# Fitting an antibody to an arginine-rich surface

How can an antibody grip a surface that mixes charged arginines, exposed strands and a run of prolines? Each polar group it buries gives up water and needs a new partner, while prolines offer rings to pack against but no backbone NH. The target is a histone acetyltransferase Rv0428c-like SH3 domain-containing protein from Actinomycetes.

Target sequence: MNQALARLAGLPLGTRVVVRYRIPGGSTDALGELAARDALSCTVATRTGEVVVALADVQLAKEVPPPPPRRDRRII

Starting antibody Fv: VH: QVQLQQSGDDLVKPGASVKLSCKASGYFLTNQHTDWIKQRPGQGLEWIGRIKLDKGKAYYNEIFKGKATLTVDISSSTAYIQLSSLSSEDSAVYFCARDFGHDFDPKYWGQGTSVTVSS VL: DIQMTQSPASLSASVGETVTITCRTSGDIQGELAWYQQKQGKSPQLLVYNAMITADGVPSRFSGSGSVTQYTLKISSLQPEDFGNYYCQHYDDYPWTFGGGTKVEIK

Computed backbone of the complex, before any changes:
Amino acid sequence: MNQALARLAGLPLGTRVVVRYRIPGGSTDALGELAARDALSCTVATRTGEVVVALADVQLAKEVPPPPPRRDRRII
Amino acid sequence: QVQLQQSGDDLVKPGASVKLSCKASGYFLTNQHTDWIKQRPGQGLEWIGRIKLDKGKAYYNEIFKGKATLTVDISSSTAYIQLSSLSSEDSAVYFCARDFGHDFDPKYWGQGTSVTVSS
Amino acid sequence: DIQMTQSPASLSASVGETVTITCRTSGDIQGELAWYQQKQGKSPQLLVYNAMITADGVPSRFSGSGSVTQYTLKISSLQPEDFGNYYCQHYDDYPWTFGGGTKVEIK
């Protein structure tokens, strides 16, 4: 029924996703690895931390390819 | 809905300073940044820097260090840019922008403030 | 500093045409690239971020692609409201920089 929820249910944990969800006054995105899910929510591990998104608020979800490894930043 | 309201346009003299404001209204998330972008008439966009709203940590494009000073007032959800030692090269529209959510790319832009430096 | 070389600087196209704008970077930006549209006298509006993610409310005729140092904005089936200026911007390491812009005009 809801294509976004169907996608979230079918994707393996660790898959890089974008989840667009409702917030007061609009929408925003969580971009990162799908870290967890349950019947009511999913968790996206973003660059700045984990975001728990209520499935009732999800408007769009899809897989996003991971970025290529950085050659210049591998000095460490 | 998040809206960024910038202060009114200014006409200023060379050598003076000006302080521009960018007030956010609507939904407010902690750990966001406000970016400042300069656009001279008929020209492209230049990133000035950004400031983290929770603690006021600022990051500057090197070409604007000494020219621009970024500050915040957390209680009023307002970011500021002060431009010093104004010259004709500082005449431009100055935009503020904020990301909304957990990305660092700006998503919401203010309407811009025009600064005109005249003798 | 990462330099952004945007091309073309201008183009003319008819309603219904497909156009492509390219942004090349002087170093690997890991897909941390945005595309903006700016109408005359208005603020820039985000179209695409992370190279390929279309922003909320942006028509599906806008799409981004690319990786490493070469990125593309494609506008399929141009509409009258699509004429204006377009800018790429990276948001990898500081300082963040914009491309020089592309003016899209009615043919």

HC and LC denote the antibody's heavy and light chains, each numbered sequentially. Nothing here has been assayed, so all structures and binding effects are a model's predictions. Each candidate is built from and compared with the working design, the best so far.

## HC Y to R at position 27 and G to K at position 101

What do two added positive charges do? Computed binding goes down. HC Y27 in CDR-H1 lies against target I23 and P24, while HC G101 in CDR-H3 grazes target T28. The candidate cannot be placed reliably, so lost packing and charge repulsion are only possible explanations.

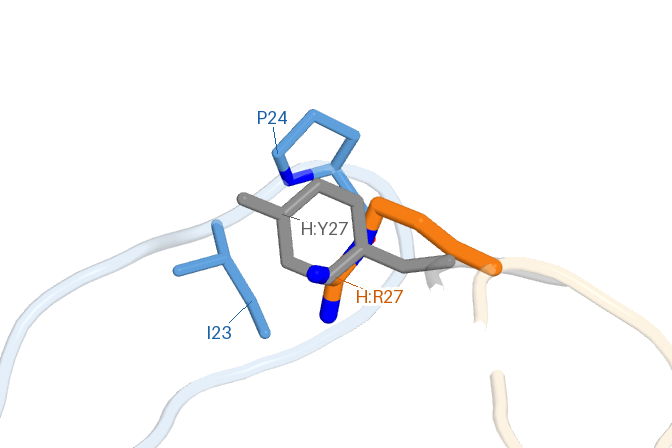
HC Y to R at position 27, with the old side chain gray, the new one orange, and target I23 and P24 blue. The close-ups each come from a single predicted structure, whose polar contacts are dashed; the text goes by what most predictions agree on, which may be fewer bonds.

## LC A to G at position 55

Does this CDR-L2 methyl group matter? Predicted binding is essentially unchanged. Either residue only brushes target R20, and alanine stays.

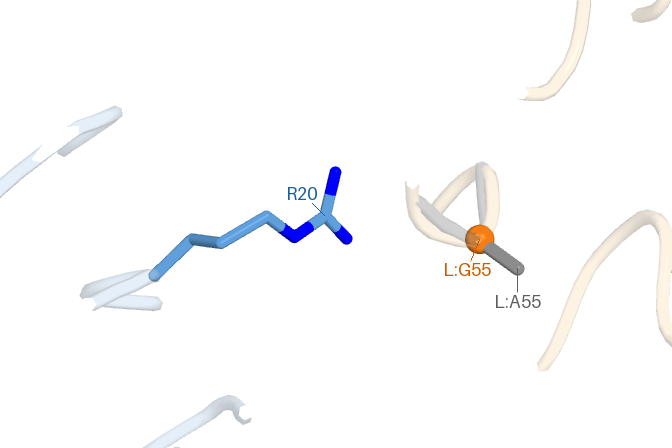
LC A to G at position 55, beside target R20.

## HC H to N at position 102 and LC E to D at position 32

How do smaller polar residues fare? The modelled interface deteriorates. HC H102 hydrogen-bonds to target Y21 and rests against T46 and V51, while LC E32 forms a salt bridge with target R47. The replacements may fall short of these partners, though their placement is uncertain.

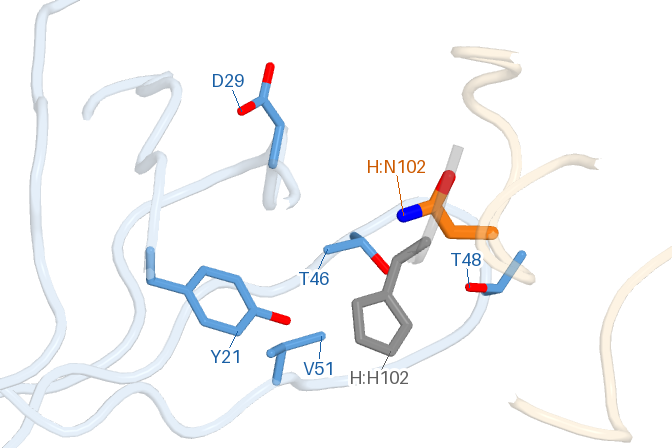
HC H to N at position 102, overlaid on the earlier pose, with target Y21, T46 and V51.

## LC Y to D at position 91

What does another acid in CDR-L3 bring? Computed binding holds level, and tyrosine stays. LC Y91 skims target R47, but aspartate finds no lasting partner, and neighbouring LC D92 loses its salt bridge to target R70.

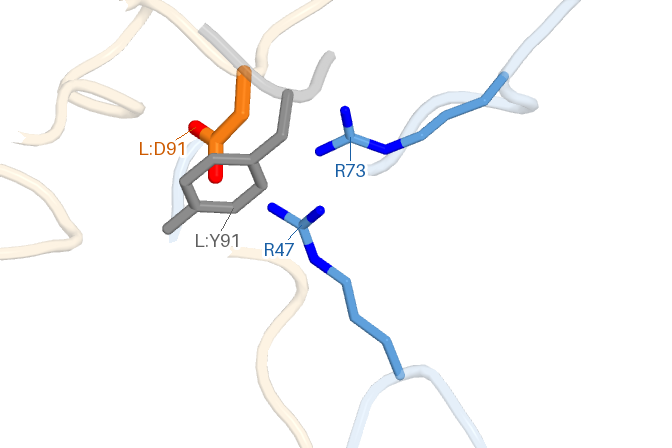
LC Y to D at position 91, with target R47 and R73.

## HC F to Y at position 100 and LC D to N at position 93

What if CDR-H3 gains a hydroxyl and CDR-L3 loses a charge? The pair is expected to reduce affinity. HC F100 sits against target I23 and T28, and LC D93 lightly touches target R70. No dependable structure emerges, and neither mutation can be singled out.

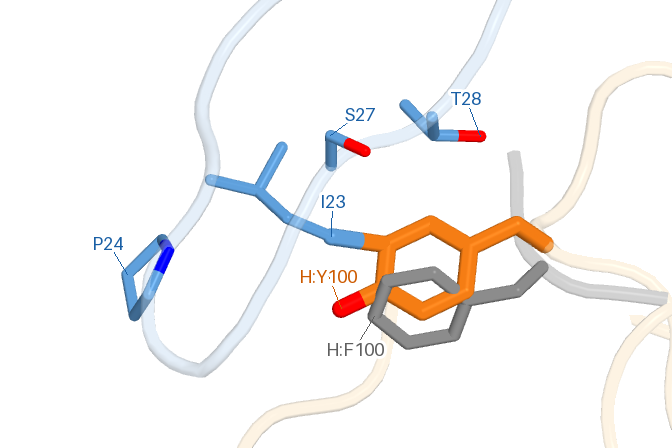
HC F to Y at position 100, with target I23, P24, S27 and T28.

## HC K to H at position 107 and LC D to H at position 56

Can histidines replace two charged residues? The modelled interface fares about the same, and neither is kept. HC K107's hydrogen bond to the target S27 backbone disappears, as does HC F100's contact with target T28. LC H56 gives up the salt bridge to target R20 but lies against R20 and S27, perhaps compensating.

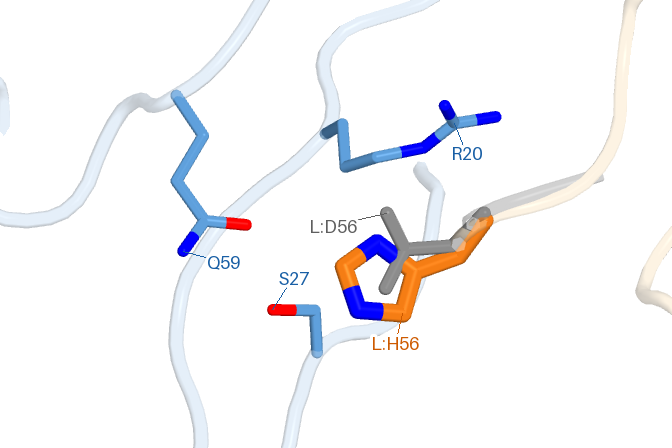
LC D to H at position 56, with target R20, S27 and Q59.

## HC Y to L at position 27 and LC Q to F at position 30

Do greasier side chains suit each chain's first CDR? Computed binding falls, with no trustworthy pose. Leucine removes the ring beside target I23 and P24. Phenylalanine cannot reproduce LC Q30's hydrogen bonds to target R70 and the P68 backbone. Either loss could matter.

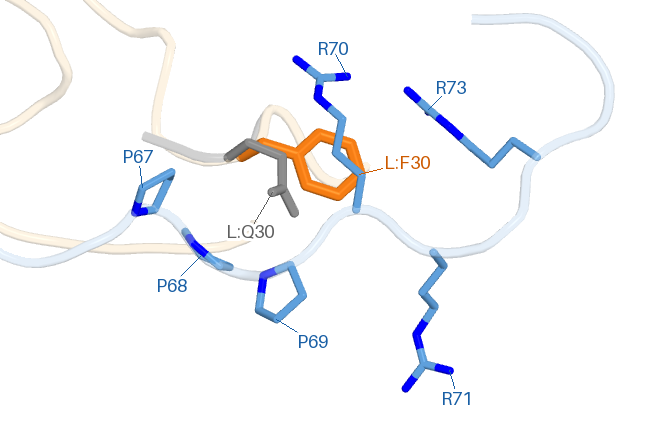
LC Q to F at position 30, with target P67, P68, P69 and R70.

## LC T to E at position 54

How does an extra acid in CDR-L2 fare? Computed binding goes up, and LC E54 joins the working design. Both residues hydrogen-bond to target R20 through their backbone, so the contacts do not explain the gain. Attraction to nearby positive charges is plausible.

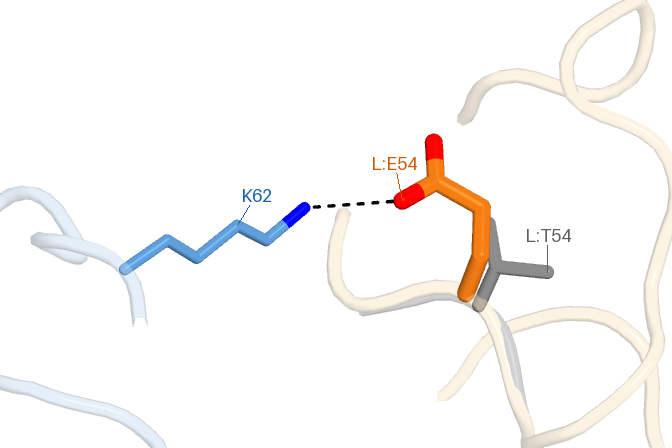
LC T to E at position 54, with target K62.

## HC F to Y at position 100

What does this hydroxyl do as a single mutation? It is expected to enhance affinity and is carried forward. Phenylalanine's packing against target S27 and T28 gives way to a hydrogen bond from the HC Y100 backbone to T28, suggesting that the loop settles differently. The earlier pair's decline may reflect LC N93, although LC E54 was also absent then.

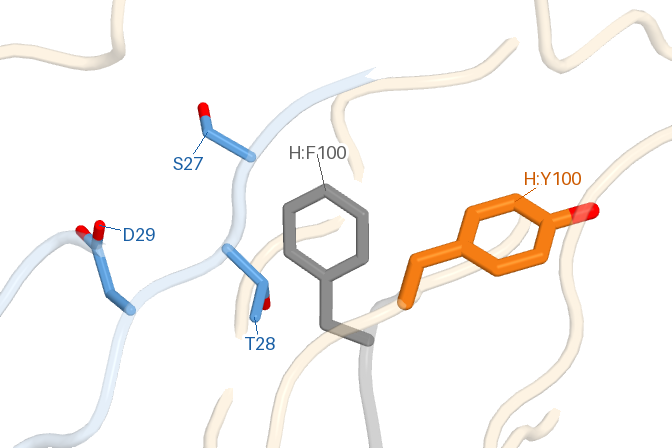
HC F to Y at position 100, with target S27, T28 and D29.

## HC L to F at position 29 and N to Y at position 31

Does CDR-H1 have a use for two more rings? The modelled interface worsens. HC F29 newly reaches target I23, but HC Y27 loses that contact, so the packing seems merely to change hands. HC Y31 drops asparagine's faint touch on target T48. Despite added packing elsewhere, HC G101 loses a backbone hydrogen bond to target T28, and HC K107 approaches the like-charged target R20.

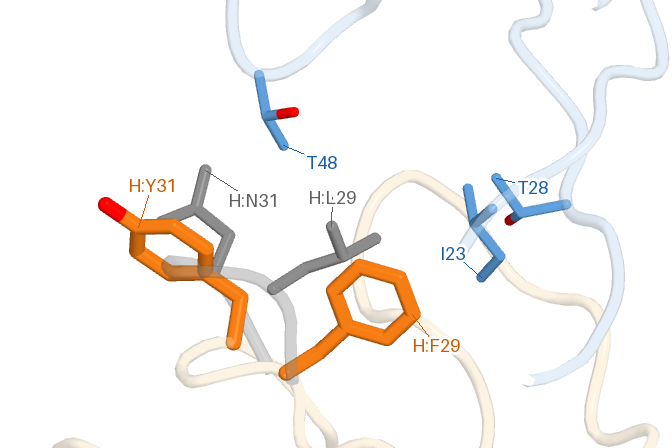
HC L to F at position 29 and N to Y at position 31, with target I23, T28 and T48.

## HC F to Y at position 104 and LC G to N at position 31

What follows from a hydroxyl in CDR-H3 and an amide in CDR-L1? Computed binding goes up sharply, and both enter the working design. LC N31 rests against target P67, where glycine has no steady contact. HC Y104 loses phenylalanine's marginal contact with target R47.

CDR-H3 also trades partners: HC Y100 and H102 gain packing against target T28 and A30, respectively, while H102 loses a backbone hydrogen bond to target T48 and HC D103 leaves target L31. The proline contact is an appealing explanation, but neither mutation is tested alone.

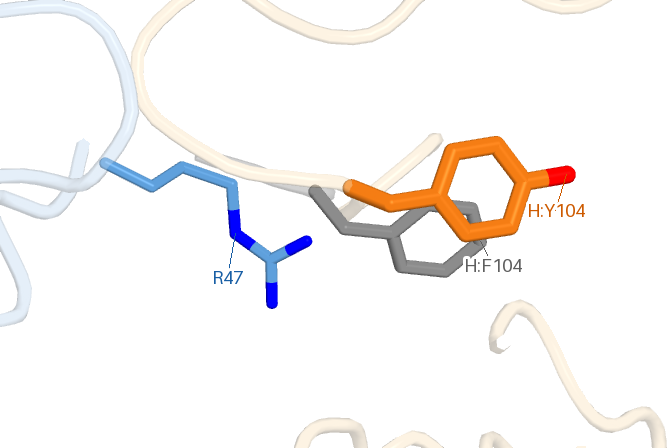
HC F to Y at position 104, with target R47.

## LC Q to R at position 30 and D to F at position 56

What happens when the light chain gains a base and loses an acid? The modelled interface deteriorates, and the pose shifts. LC R30 touches target P68 and R70 but lacks glutamine's hydrogen bond to the P68 backbone, and LC N31 leaves target P67. LC F56 lies against target R20 and S27 without aspartate's salt bridge or hydrogen bond. Either mutation could be responsible.

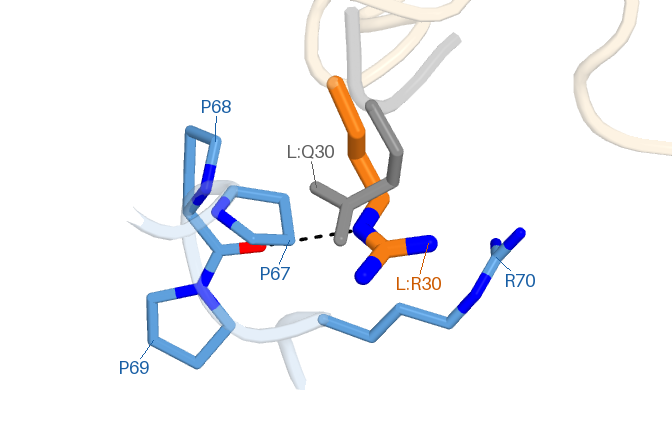
LC Q to R at position 30, with target P67, P68, P69 and R70.

## LC A to G at position 55 and D to F at position 56

How does that phenylalanine behave beside glycine? Predicted affinity stays about level, and neither is adopted. LC G55, like alanine, only grazes target R20. LC F56 spreads across target R20, S27, T28 and D29, which may offset the lost polar bonds.

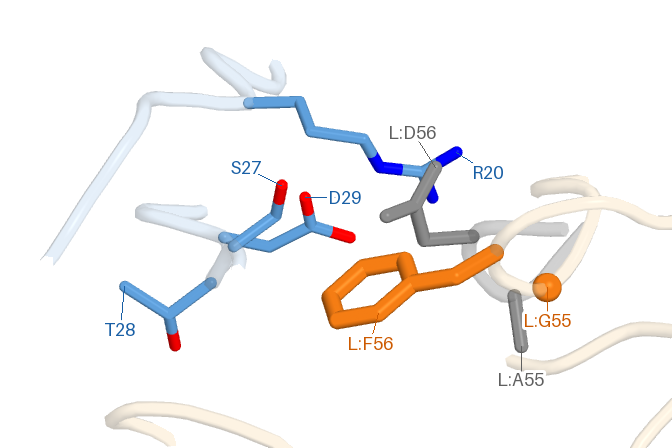
LC A to G at position 55 and D to F at position 56, with target R20, S27, T28 and D29.

## LC A to G at position 55

Does glycine alone act differently in the current working design? Computed binding again holds steady, and alanine remains. Contact with target R20 stays marginal, so glycine probably hides no large effect of LC F56 in the preceding pair.

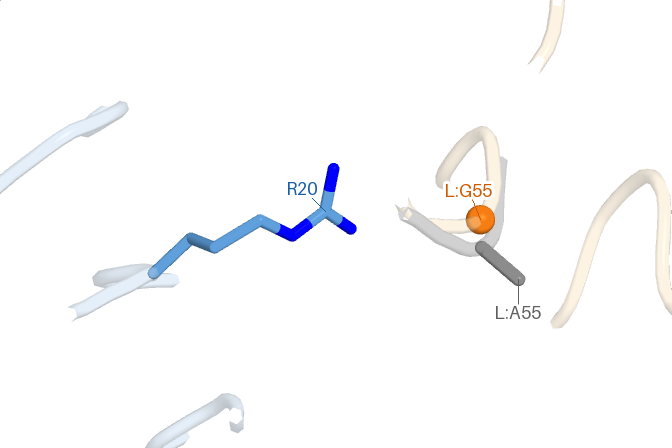
LC A to G at position 55, beside target R20.

## LC Q to R at position 30

What does this arginine do by itself? It is expected to reduce affinity. It brings positive charge near target R70 and loses the hydrogen bond to the P68 backbone, while LC positions 30 and 31 both part from target P67. This mutation could therefore account for the earlier decline alongside LC F56.

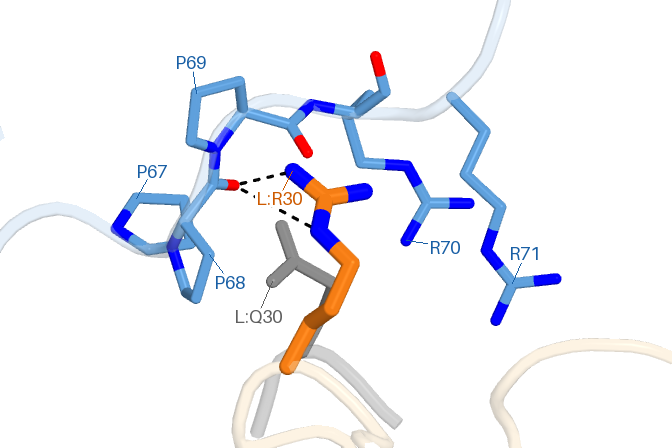
LC Q to R at position 30, with target P67, P68, R70 and R71.

## LC N to V at position 31 and Y to P at position 49

How do nonpolar replacements in CDR-L1 and the framework fare? Computed binding drops steeply, leaving no reliable pose. LC N31 normally meets target P67, and LC Y49 both packs against and hydrogen-bonds to target D29. Proline cannot donate that bond and may distort the framework strand, though valine's share is unknown.

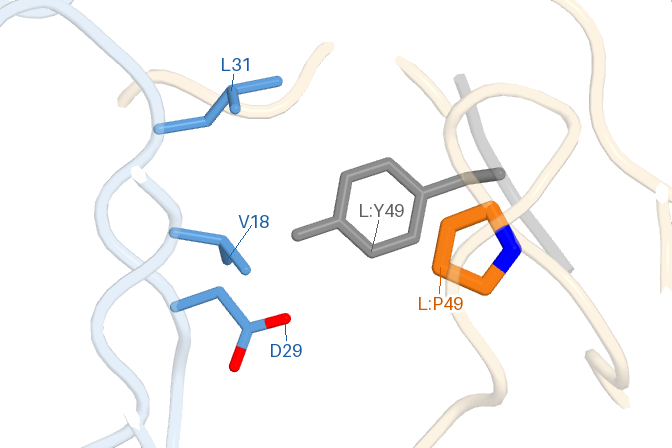
LC Y to P at position 49, overlaid on the earlier pose, with target V18, D29 and L31.

## HC G to P at position 26

Does a stiffer residue in CDR-H1 matter? The modelled interface is much as before. Neither residue makes lasting contact with the target, and glycine stays.

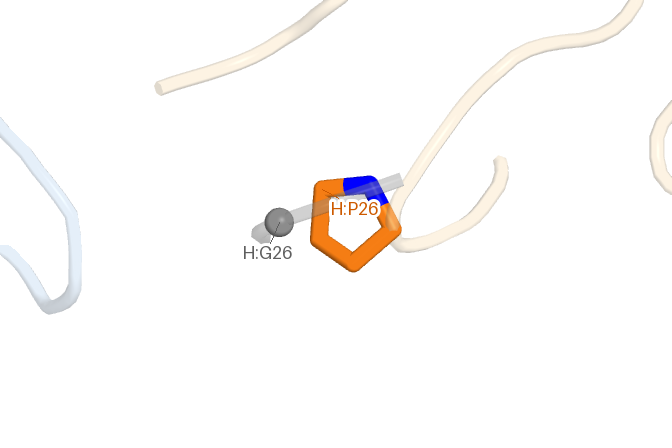
HC G to P at position 26, with no target residue close enough to draw.

## LC Y to H at position 49

Can another polar ring fill this framework position? Computed binding goes down. Histidine keeps both the hydrogen bond and the packing with target D29, so the contacts leave the loss unexplained. Tyrosine's larger ring may fit the space better.

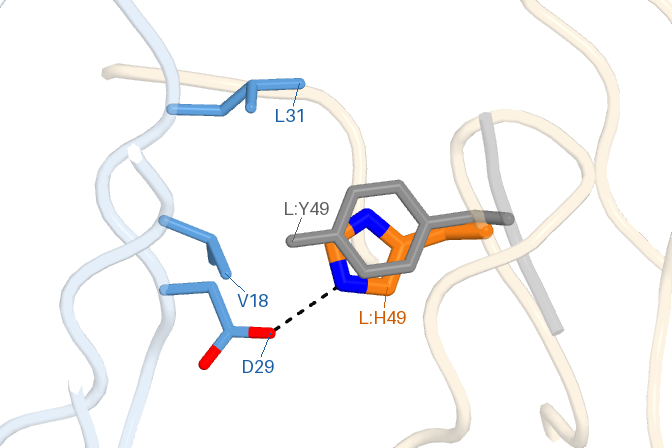
LC Y to H at position 49, with target V18, D29 and L31.

## The resulting design

The best design carries HC F to Y at positions 100 and 104, LC G to N at position 31, and LC T to E at position 54. Its interface is confidently modelled, and its computed binding is far better than at the start.

Final sequence: VH: QVQLQQSGDDLVKPGASVKLSCKASGYFLTNQHTDWIKQRPGQGLEWIGRIKLDKGKAYYNEIFKGKATLTVDISSSTAYIQLSSLSSEDSAVYFCARDYGHDYDPKYWGQGTSVTVSS VL: DIQMTQSPASLSASVGETVTITCRTSGDIQNELAWYQQKQGKSPQLLVYNAMIEADGVPSRFSGSGSVTQYTLKISSLQPEDFGNYYCQHYDDYPWTFGGGTKVEIK

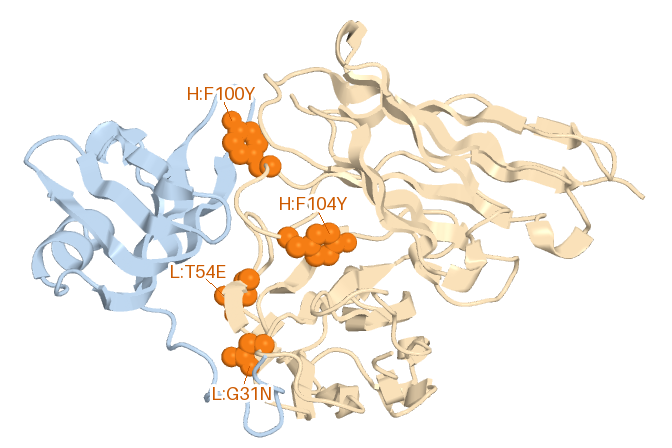
The final complex, with the target pale blue, the antibody pale orange and the mutated side chains as orange spheres.

## What this target wants

The predictions favor acids facing arginines: HC D103 and LC E32 at target R47, LC D92 at target R70, and LC D56 at target R20, although rings seem tolerated at LC position 56. Glutamate is also preferred at LC position 54, even without a salt bridge.

Along the strands, they favor polar rings, with HC Y100 at target I23 and T28, HC H102 at target Y21, and LC Y49 at target D29. Hydrophobic LC I53 covers target V18, L31 and V64. At the prolines, they favor the neutral amides LC Q30 and N31, though N31's gain is seen only together with HC Y104.

They argue against positive charge at LC position 30, replacing LC Y49, adding rings at HC positions 29 and 31 together, and shortening HC H102 and LC E32 together.